The target is putative protein p31 from Acyrthosiphon pisum secondary endosymbiont phage 1.

Target sequence: MEIKVIENIEQFYRFFTDKAKVGYAMENNGEYQLKNNQLYVGVYEGLMLVGFFSIEFIRNKLIEVHPVFEPGFRGQYALAATKRFSNWLINNIHFSTVITYVPEKTPWGKVICQLMKMRKVGVIDNALTAGHHQINMTLYQVTKEELVNGWKQRR

Starting minibinder sequence: MEEVLKYFPDNQGRLRDLIERIEGNEEGRRVLMIFVDAYRAGVITVDEFFEFFENEVEDVEEERAQ

Here is the predicted structure of the unmutated complex.
Amino acid sequence: MEIKVIENIEQFYRFFTDKAKVGYAMENNGEYQLKNNQLYVGVYEGLMLVGFFSIEFIRNKLIEVHPVFEPGFRGQYALAATKRFSNWLINNIHFSTVITYVPEKTPWGKVICQLMKMRKVGVIDNALTAGHHQINMTLYQVTKEELVNGWKQRR
Amino acid sequence: MEEVLKYFPDNQGRLRDLIERIEGNEEGRRVLMIFVDAYRAGVITVDEFFEFFENEVEDVEEERAQ
């Protein structure tokens, strides 16, 4: 497993347009949309891109992070990648705080937040549309100091 | 779910109590199995397993109280 910024835009584009790989992370199984103020950090098995973490720069030191993985890589593999990504993030990105959102009834999303030592801030009601109903999302956060130490917020 | 207790020989009572506290909660069971698999794969330590699963158990209990 190797963690690095995605350098080959064509290979990256093919991953993003494959709904079998990314649709689960998009509202209504839509296409992933690349954004100008995002960095994409790839997870590689050899030369094969199997997942990524998006980093959106919301403010100078506030970033939003989301993991996306191929179906076969969403369990313990994604957790191992998250540990490596957390270390990469600390050493490579200028930030004070990371945030993310986890849709309700998404157990692996909650697990990733625990692994990053993130803490629950609150619930955003009706944050996602799924057909004729709405889904809540839970907001999580972690400061760089909390991420580096891991132990300071433990009781 | 008793099958997972064998992977935590020094903490079977502790884990059994936690599993009982999430009884009937399908999401809690899925989270448990993800953490058990991660522990068995060496991705997390036993201390991390209990820290993370205890947080999930607290979330389940908080939801039940609402």

All structures and changes in binding described here are computational predictions, not experimental observations.

Trial 1 applies F35Y+A38L to the starting design, which ranks about the same afterwards. In binder helix 3, Phe35 lies against the target's Val111 and Gln114, whereas Tyr35 keeps only Val111. Leu38 fills out toward the target's Gln76 and Leu79, which alanine only grazes, but the binder's Val43 loses its packing with target Leu79 and Ala80. Gains and losses may cancel. The starting design remains the template, the best design so far, on which each new trial is built.

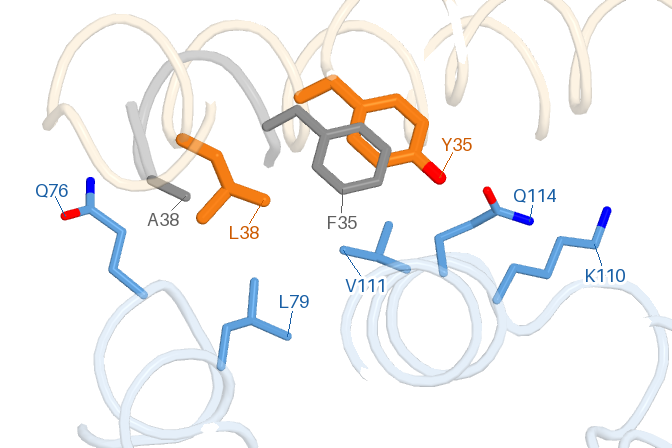
F35Y+A38L near target Gln76, Leu79, Val111 and Gln114, with old side chains in gray, new ones in orange and target residues in blue. Only one of the repeated predictions is pictured each time, with dashes for its possible hydrogen bonds; the text counts only contacts that most of the models share.

Trial 2, E51Y, gives a poorer predicted binder. Glu51, in binder helix 4, forms a salt bridge with the target's Lys117. Tyrosine instead rests against target Trp151 and Lys152 and hydrogen-bonds to their backbone, which apparently does not repay the lost charge pair.

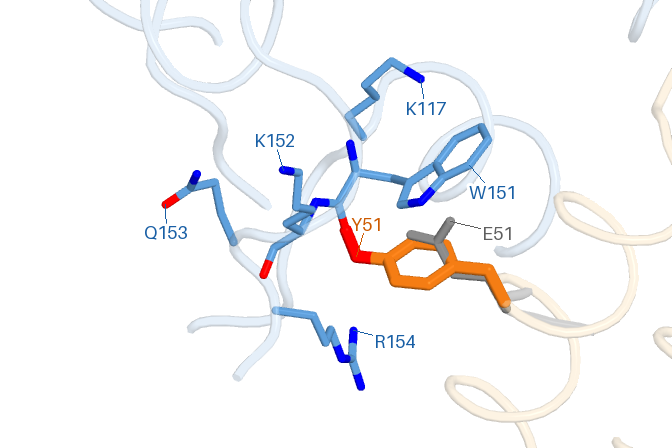
E51Y with target Lys117, Trp151 and Lys152.

With E62Y in trial 3, the modelled interaction gets weaker. At this helix 4 position, glutamate and tyrosine alike only brush the target's Lys120, so the local contacts explain little. Elsewhere, the binder's Glu48 loses its salt bridge to target Lys83.

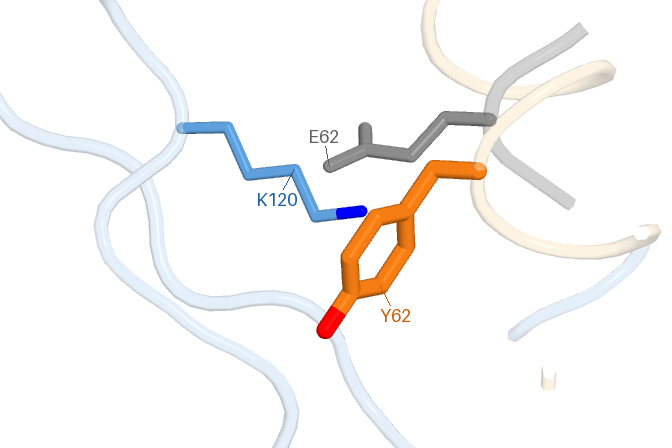
E62Y beside target Lys120.

Trial 4, M33E+D37Q, leaves the ranking about level. Both positions are in binder helix 3. Residue 33 has no lasting contact with the target before or after. Asp37 skims the target's Gln76, while Gln37 settles against it and adds a backbone hydrogen bond, without evident benefit. The template is unchanged.

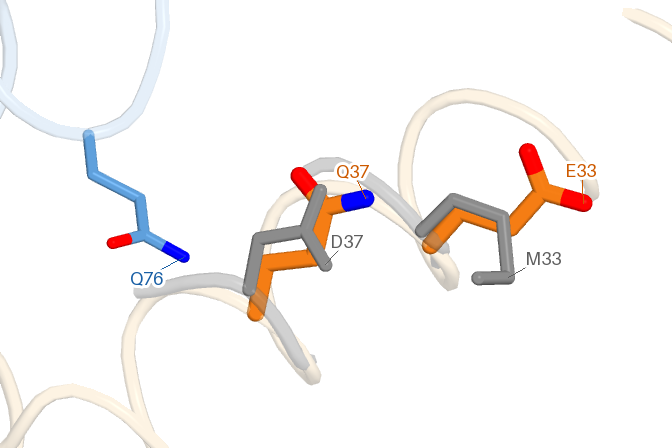
M33E+D37Q with target Gln76.

In trial 5, D37Y ranks worse. The aspartate's light touch on target Gln76 gives way to a tyrosine that cannot be placed reliably, so no contact can be blamed.

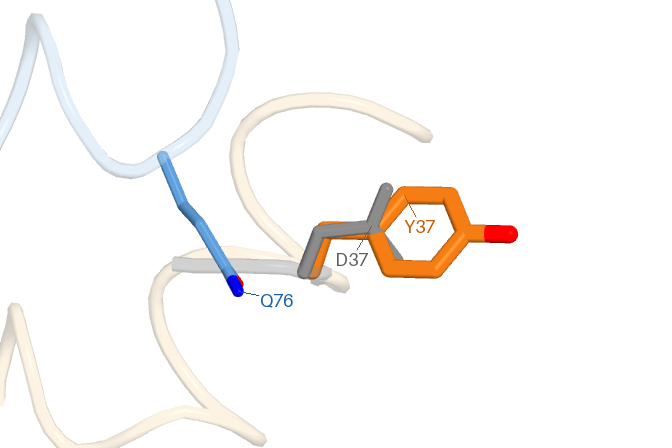
D37Y near target Gln76.

Trial 6 makes the change R30Q, and the modelled interaction gets stronger. Both side chains reach from helix 3 to the target's Pro107. Elsewhere, binder Ile34 gains contact with target Gly75, and binder Glu48 loses its salt bridge to target Lys83. These shifts offer no clear explanation, though removing a positive charge may help near the target's Lys105 and Lys110. R30Q joins the template.

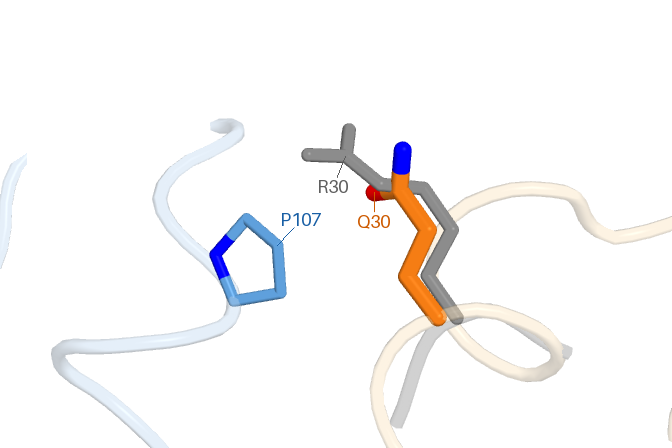
R30Q beside target Pro107.

Trial 7, V43D, produces a far poorer predicted binder. Val43, in the loop between binder helices 3 and 4, nestles against the target's Leu79 and Ala80 and makes a backbone hydrogen bond to its Lys83. Aspartate keeps the hydrogen bond but loses the packing, probably because a carboxylate is costly to strip of water against a nonpolar patch. The salt bridges from binder Glu27 and Glu51 also disappear.

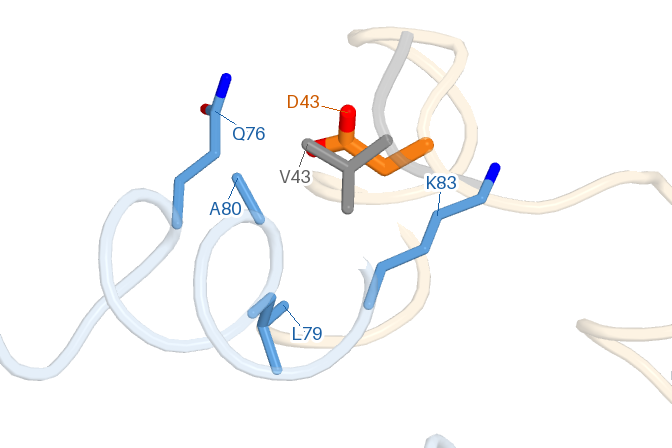
V43D with target Leu79, Ala80 and Lys83.

E48Q, in trial 8, ranks far worse. In this template, Glu48 of helix 4 only just reaches the target's Lys83, and glutamine makes similarly faint contacts with target Lys117, Trp151 and Gln153. So little contact does not account for so large a drop. Since the two side chains are alike in size, the likely cause is the loss of negative charge among the target's lysines.

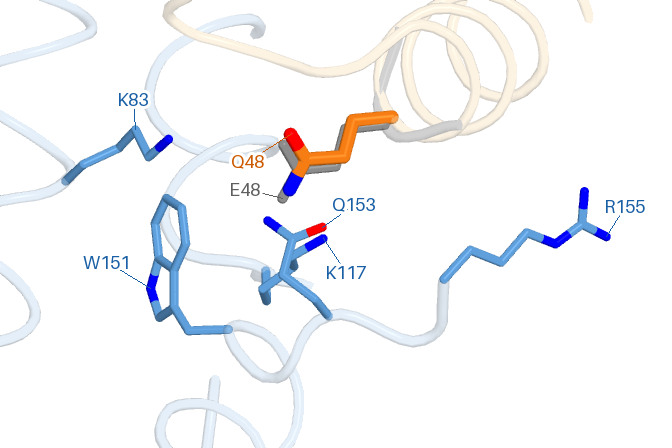
E48Q among target Lys83, Lys117, Trp151 and Gln153.

After F52L in trial 9, the modelled interaction is about as strong as before. Phe52, in binder helix 4, covers the target's Gln114, Leu115 and Lys117. Leucine retains Gln114 and Leu115, while binder Asn55 lets go of Gln114 and binder Asp47 and Glu48 gain salt bridges. A smaller hydrophobic residue seems tolerable here, but the template keeps phenylalanine.

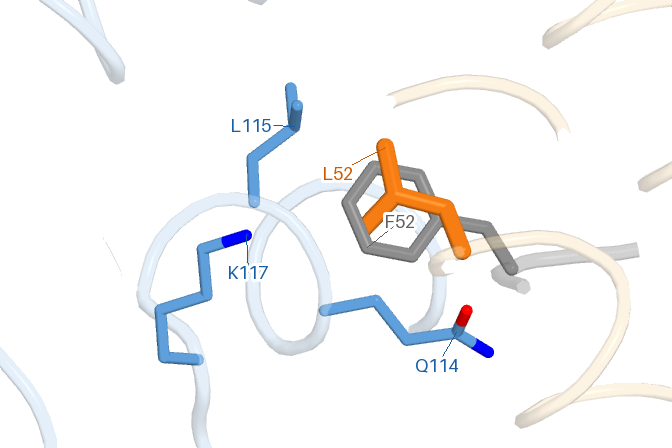
F52L against target Gln114, Leu115 and Lys117.

Trial 10 introduces E51Y into the template carrying Gln30, and it ranks worse. The binder trades its salt bridge with target Lys117 for contact with target Trp151. The same outcome in both backgrounds suggests that charge is worth more here than aromatic surface.

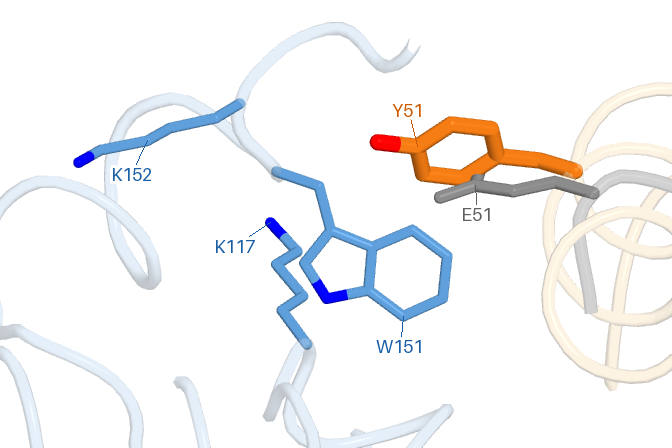
E51Y near target Lys117, Trp151 and Lys152.

Trial 11, E23K, is neither a better nor a poorer predicted binder to any clear degree. Neither side chain at this binder loop position holds a contact with the target, which probably explains why even a charge reversal is tolerated. The change is not kept.

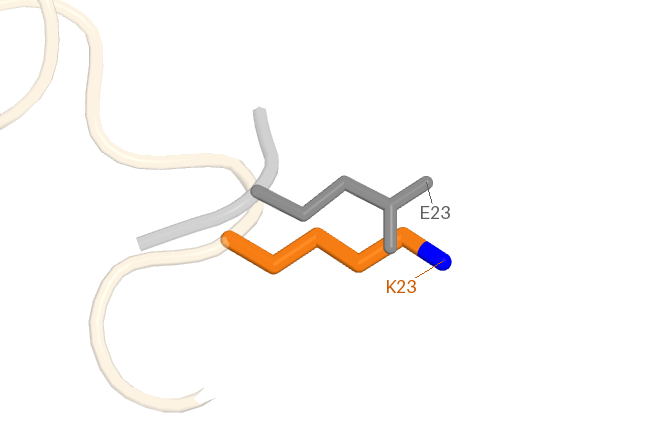
E23K, with no target residue close enough to be drawn.

In trial 12, I34Y+V43M makes the modelled interaction much weaker. Ile34, in binder helix 3, fits among the target's Gly75, Pro107, Trp108 and Val111, and tyrosine keeps only Trp108 and Val111. Binder Met43 still meets target Leu79 and Ala80 but loses the backbone hydrogen bond to Lys83. The larger side chains may unseat the binder, although their effects cannot be separated.

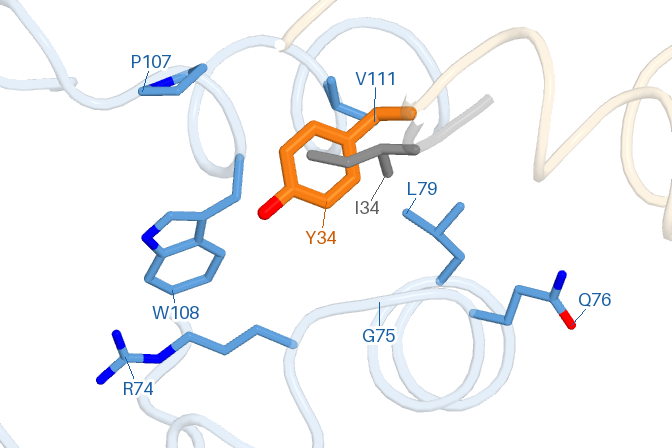
I34Y among target Gly75, Pro107, Trp108 and Val111.

Trial 13, E27I+F52S, yields a better predicted binder. Glu27, in binder helix 3, forms a salt bridge with the target's Lys110, whereas isoleucine lies across its Lys105, Pro107 and Lys110. A proline ring and the hydrocarbon stems of lysines can offer a nonpolar surface even in a charged region. Binder Ser52 keeps target Gln114 but gives up Leu115 and Lys117, and the salt bridge from binder Glu48 to target Lys83 returns. This trial alone cannot divide the credit, and both changes enter the template.

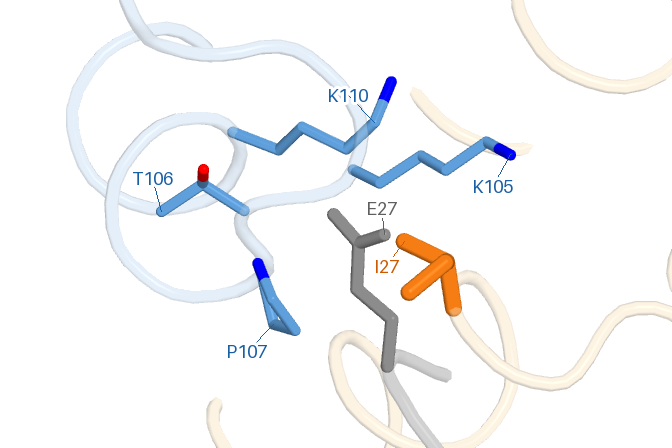
E27I with target Lys105, Pro107 and Lys110.

With V43W+D47Y, trial 14 ranks far worse. Binder Trp43 retains target Ala80 and the backbone hydrogen bond to Lys83, but exchanges Leu79 for Gln76. Position 47, in binder helix 4, makes no persistent contact as either aspartate or tyrosine. A poor fit of the bulky indole is plausible, but the loss of negative charge at 47 may also contribute.

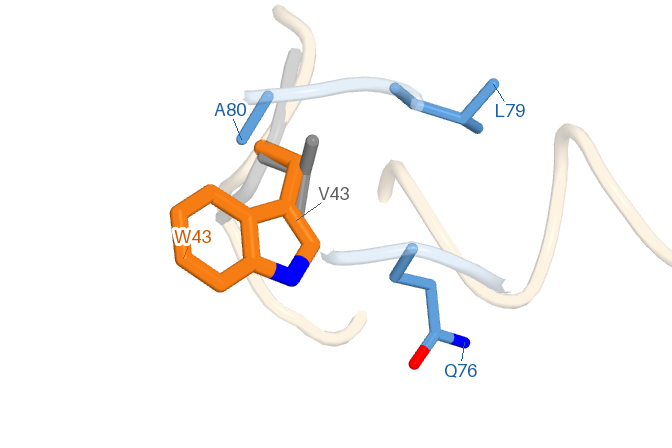
V43W beside target Gln76, Leu79 and Ala80.

Trial 15 combines I27V+S52F, and the modelled interaction gets stronger. Binder Val27 covers target Lys105, Pro107 and Lys110 as isoleucine does, while the restored Phe52 regains target Leu115 and Lys117. The binder's Asp59 also forms salt bridges with target Lys110 and Lys120. Both changes are kept. Their separate shares are unknown, but the new template differs from that of trial 6 only by E27V, so the gain since then belongs to position 27.

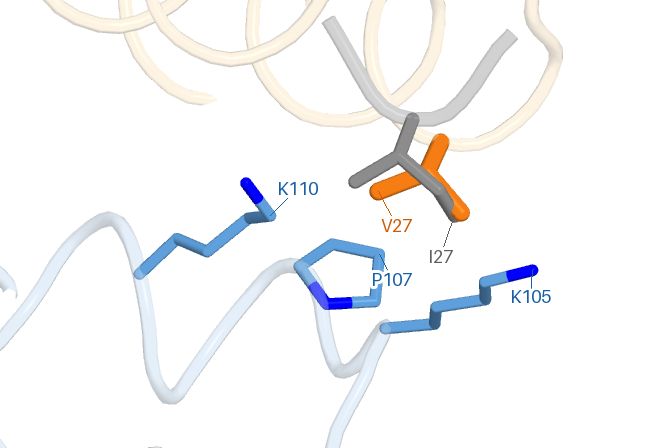
I27V with target Lys105, Pro107 and Lys110.

Trial 16, E2D+D37N, ranks about the same as the template and is not carried forward. Position 2, in binder helix 1, has no stable target contact in either form. Binder Asn37 adds a backbone hydrogen bond to target Gln76, which, as with Gln37, brings no evident advantage.

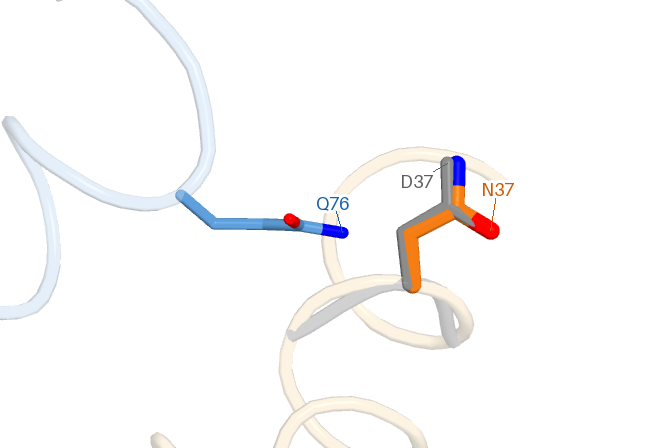
D37N beside target Gln76.

In trial 17, D37I is probably a poorer predicted binder. Isoleucine, like aspartate, only grazes the target's Gln76, so its nonpolar surface seems to find little to bury against. Binder Phe52 also loses contact with target Leu115. The template keeps Asp37.

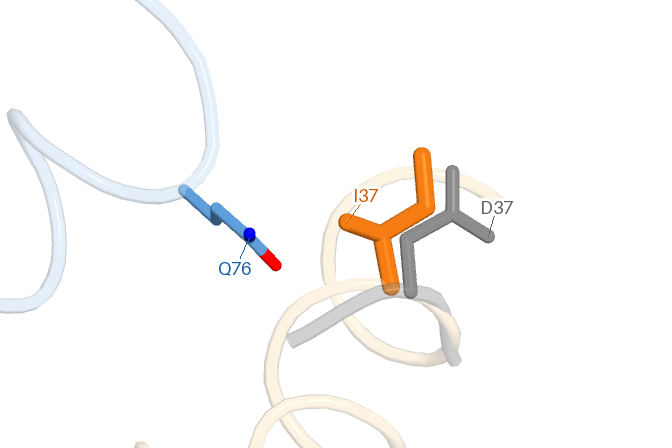
D37I near target Gln76.

The best design overall is the template from trial 15, which carries E27V+R30Q relative to the start. It ranks far better than the starting design, and its interface is predicted with confidence.

Final sequence: MEEVLKYFPDNQGRLRDLIERIEGNEVGRQVLMIFVDAYRAGVITVDEFFEFFENEVEDVEEERAQ

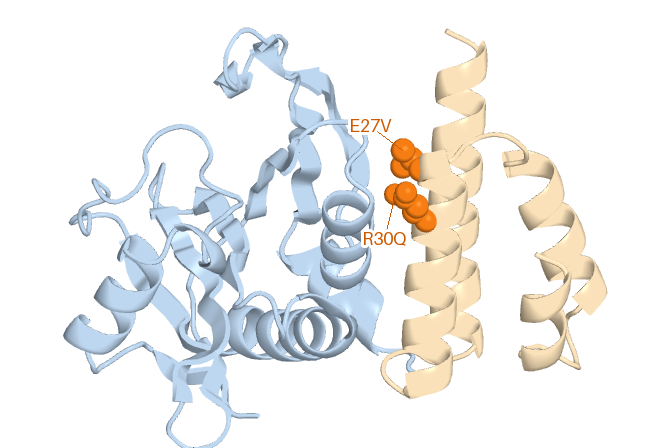
The whole final complex, with the target in pale blue, the binder in pale orange and the side chains changed by E27V+R30Q as orange spheres.

For this target, the predictions favor a nonpolar binder face bordered by acidic residues. On helix 3, they prefer a branched hydrophobic residue such as valine at 27, against target Lys105, Pro107 and Lys110, and neutral glutamine over arginine at 30. Binder Val31, Ile34 and Phe35 continue this face along the target helix from Pro107 to Gln114. In the following loop, compact Val43 suits target Leu79 and Ala80. On helix 4, Phe52 covers target Gln114, Leu115 and Lys117, though leucine does about as well. Binder Glu48 and Glu51 are best left acidic, opposite target Lys83 and Lys117, and binder Glu56 and Asp59 supply further salt bridges in the final model.

The predictions argue against removing the charge at binder positions 48 or 51, placing aspartate at 43, and putting tyrosine at the marginal positions 37 and 62, or probably isoleucine at 37. Larger residues at 34 and 43 also look unfavorable, although that evidence comes only from paired changes.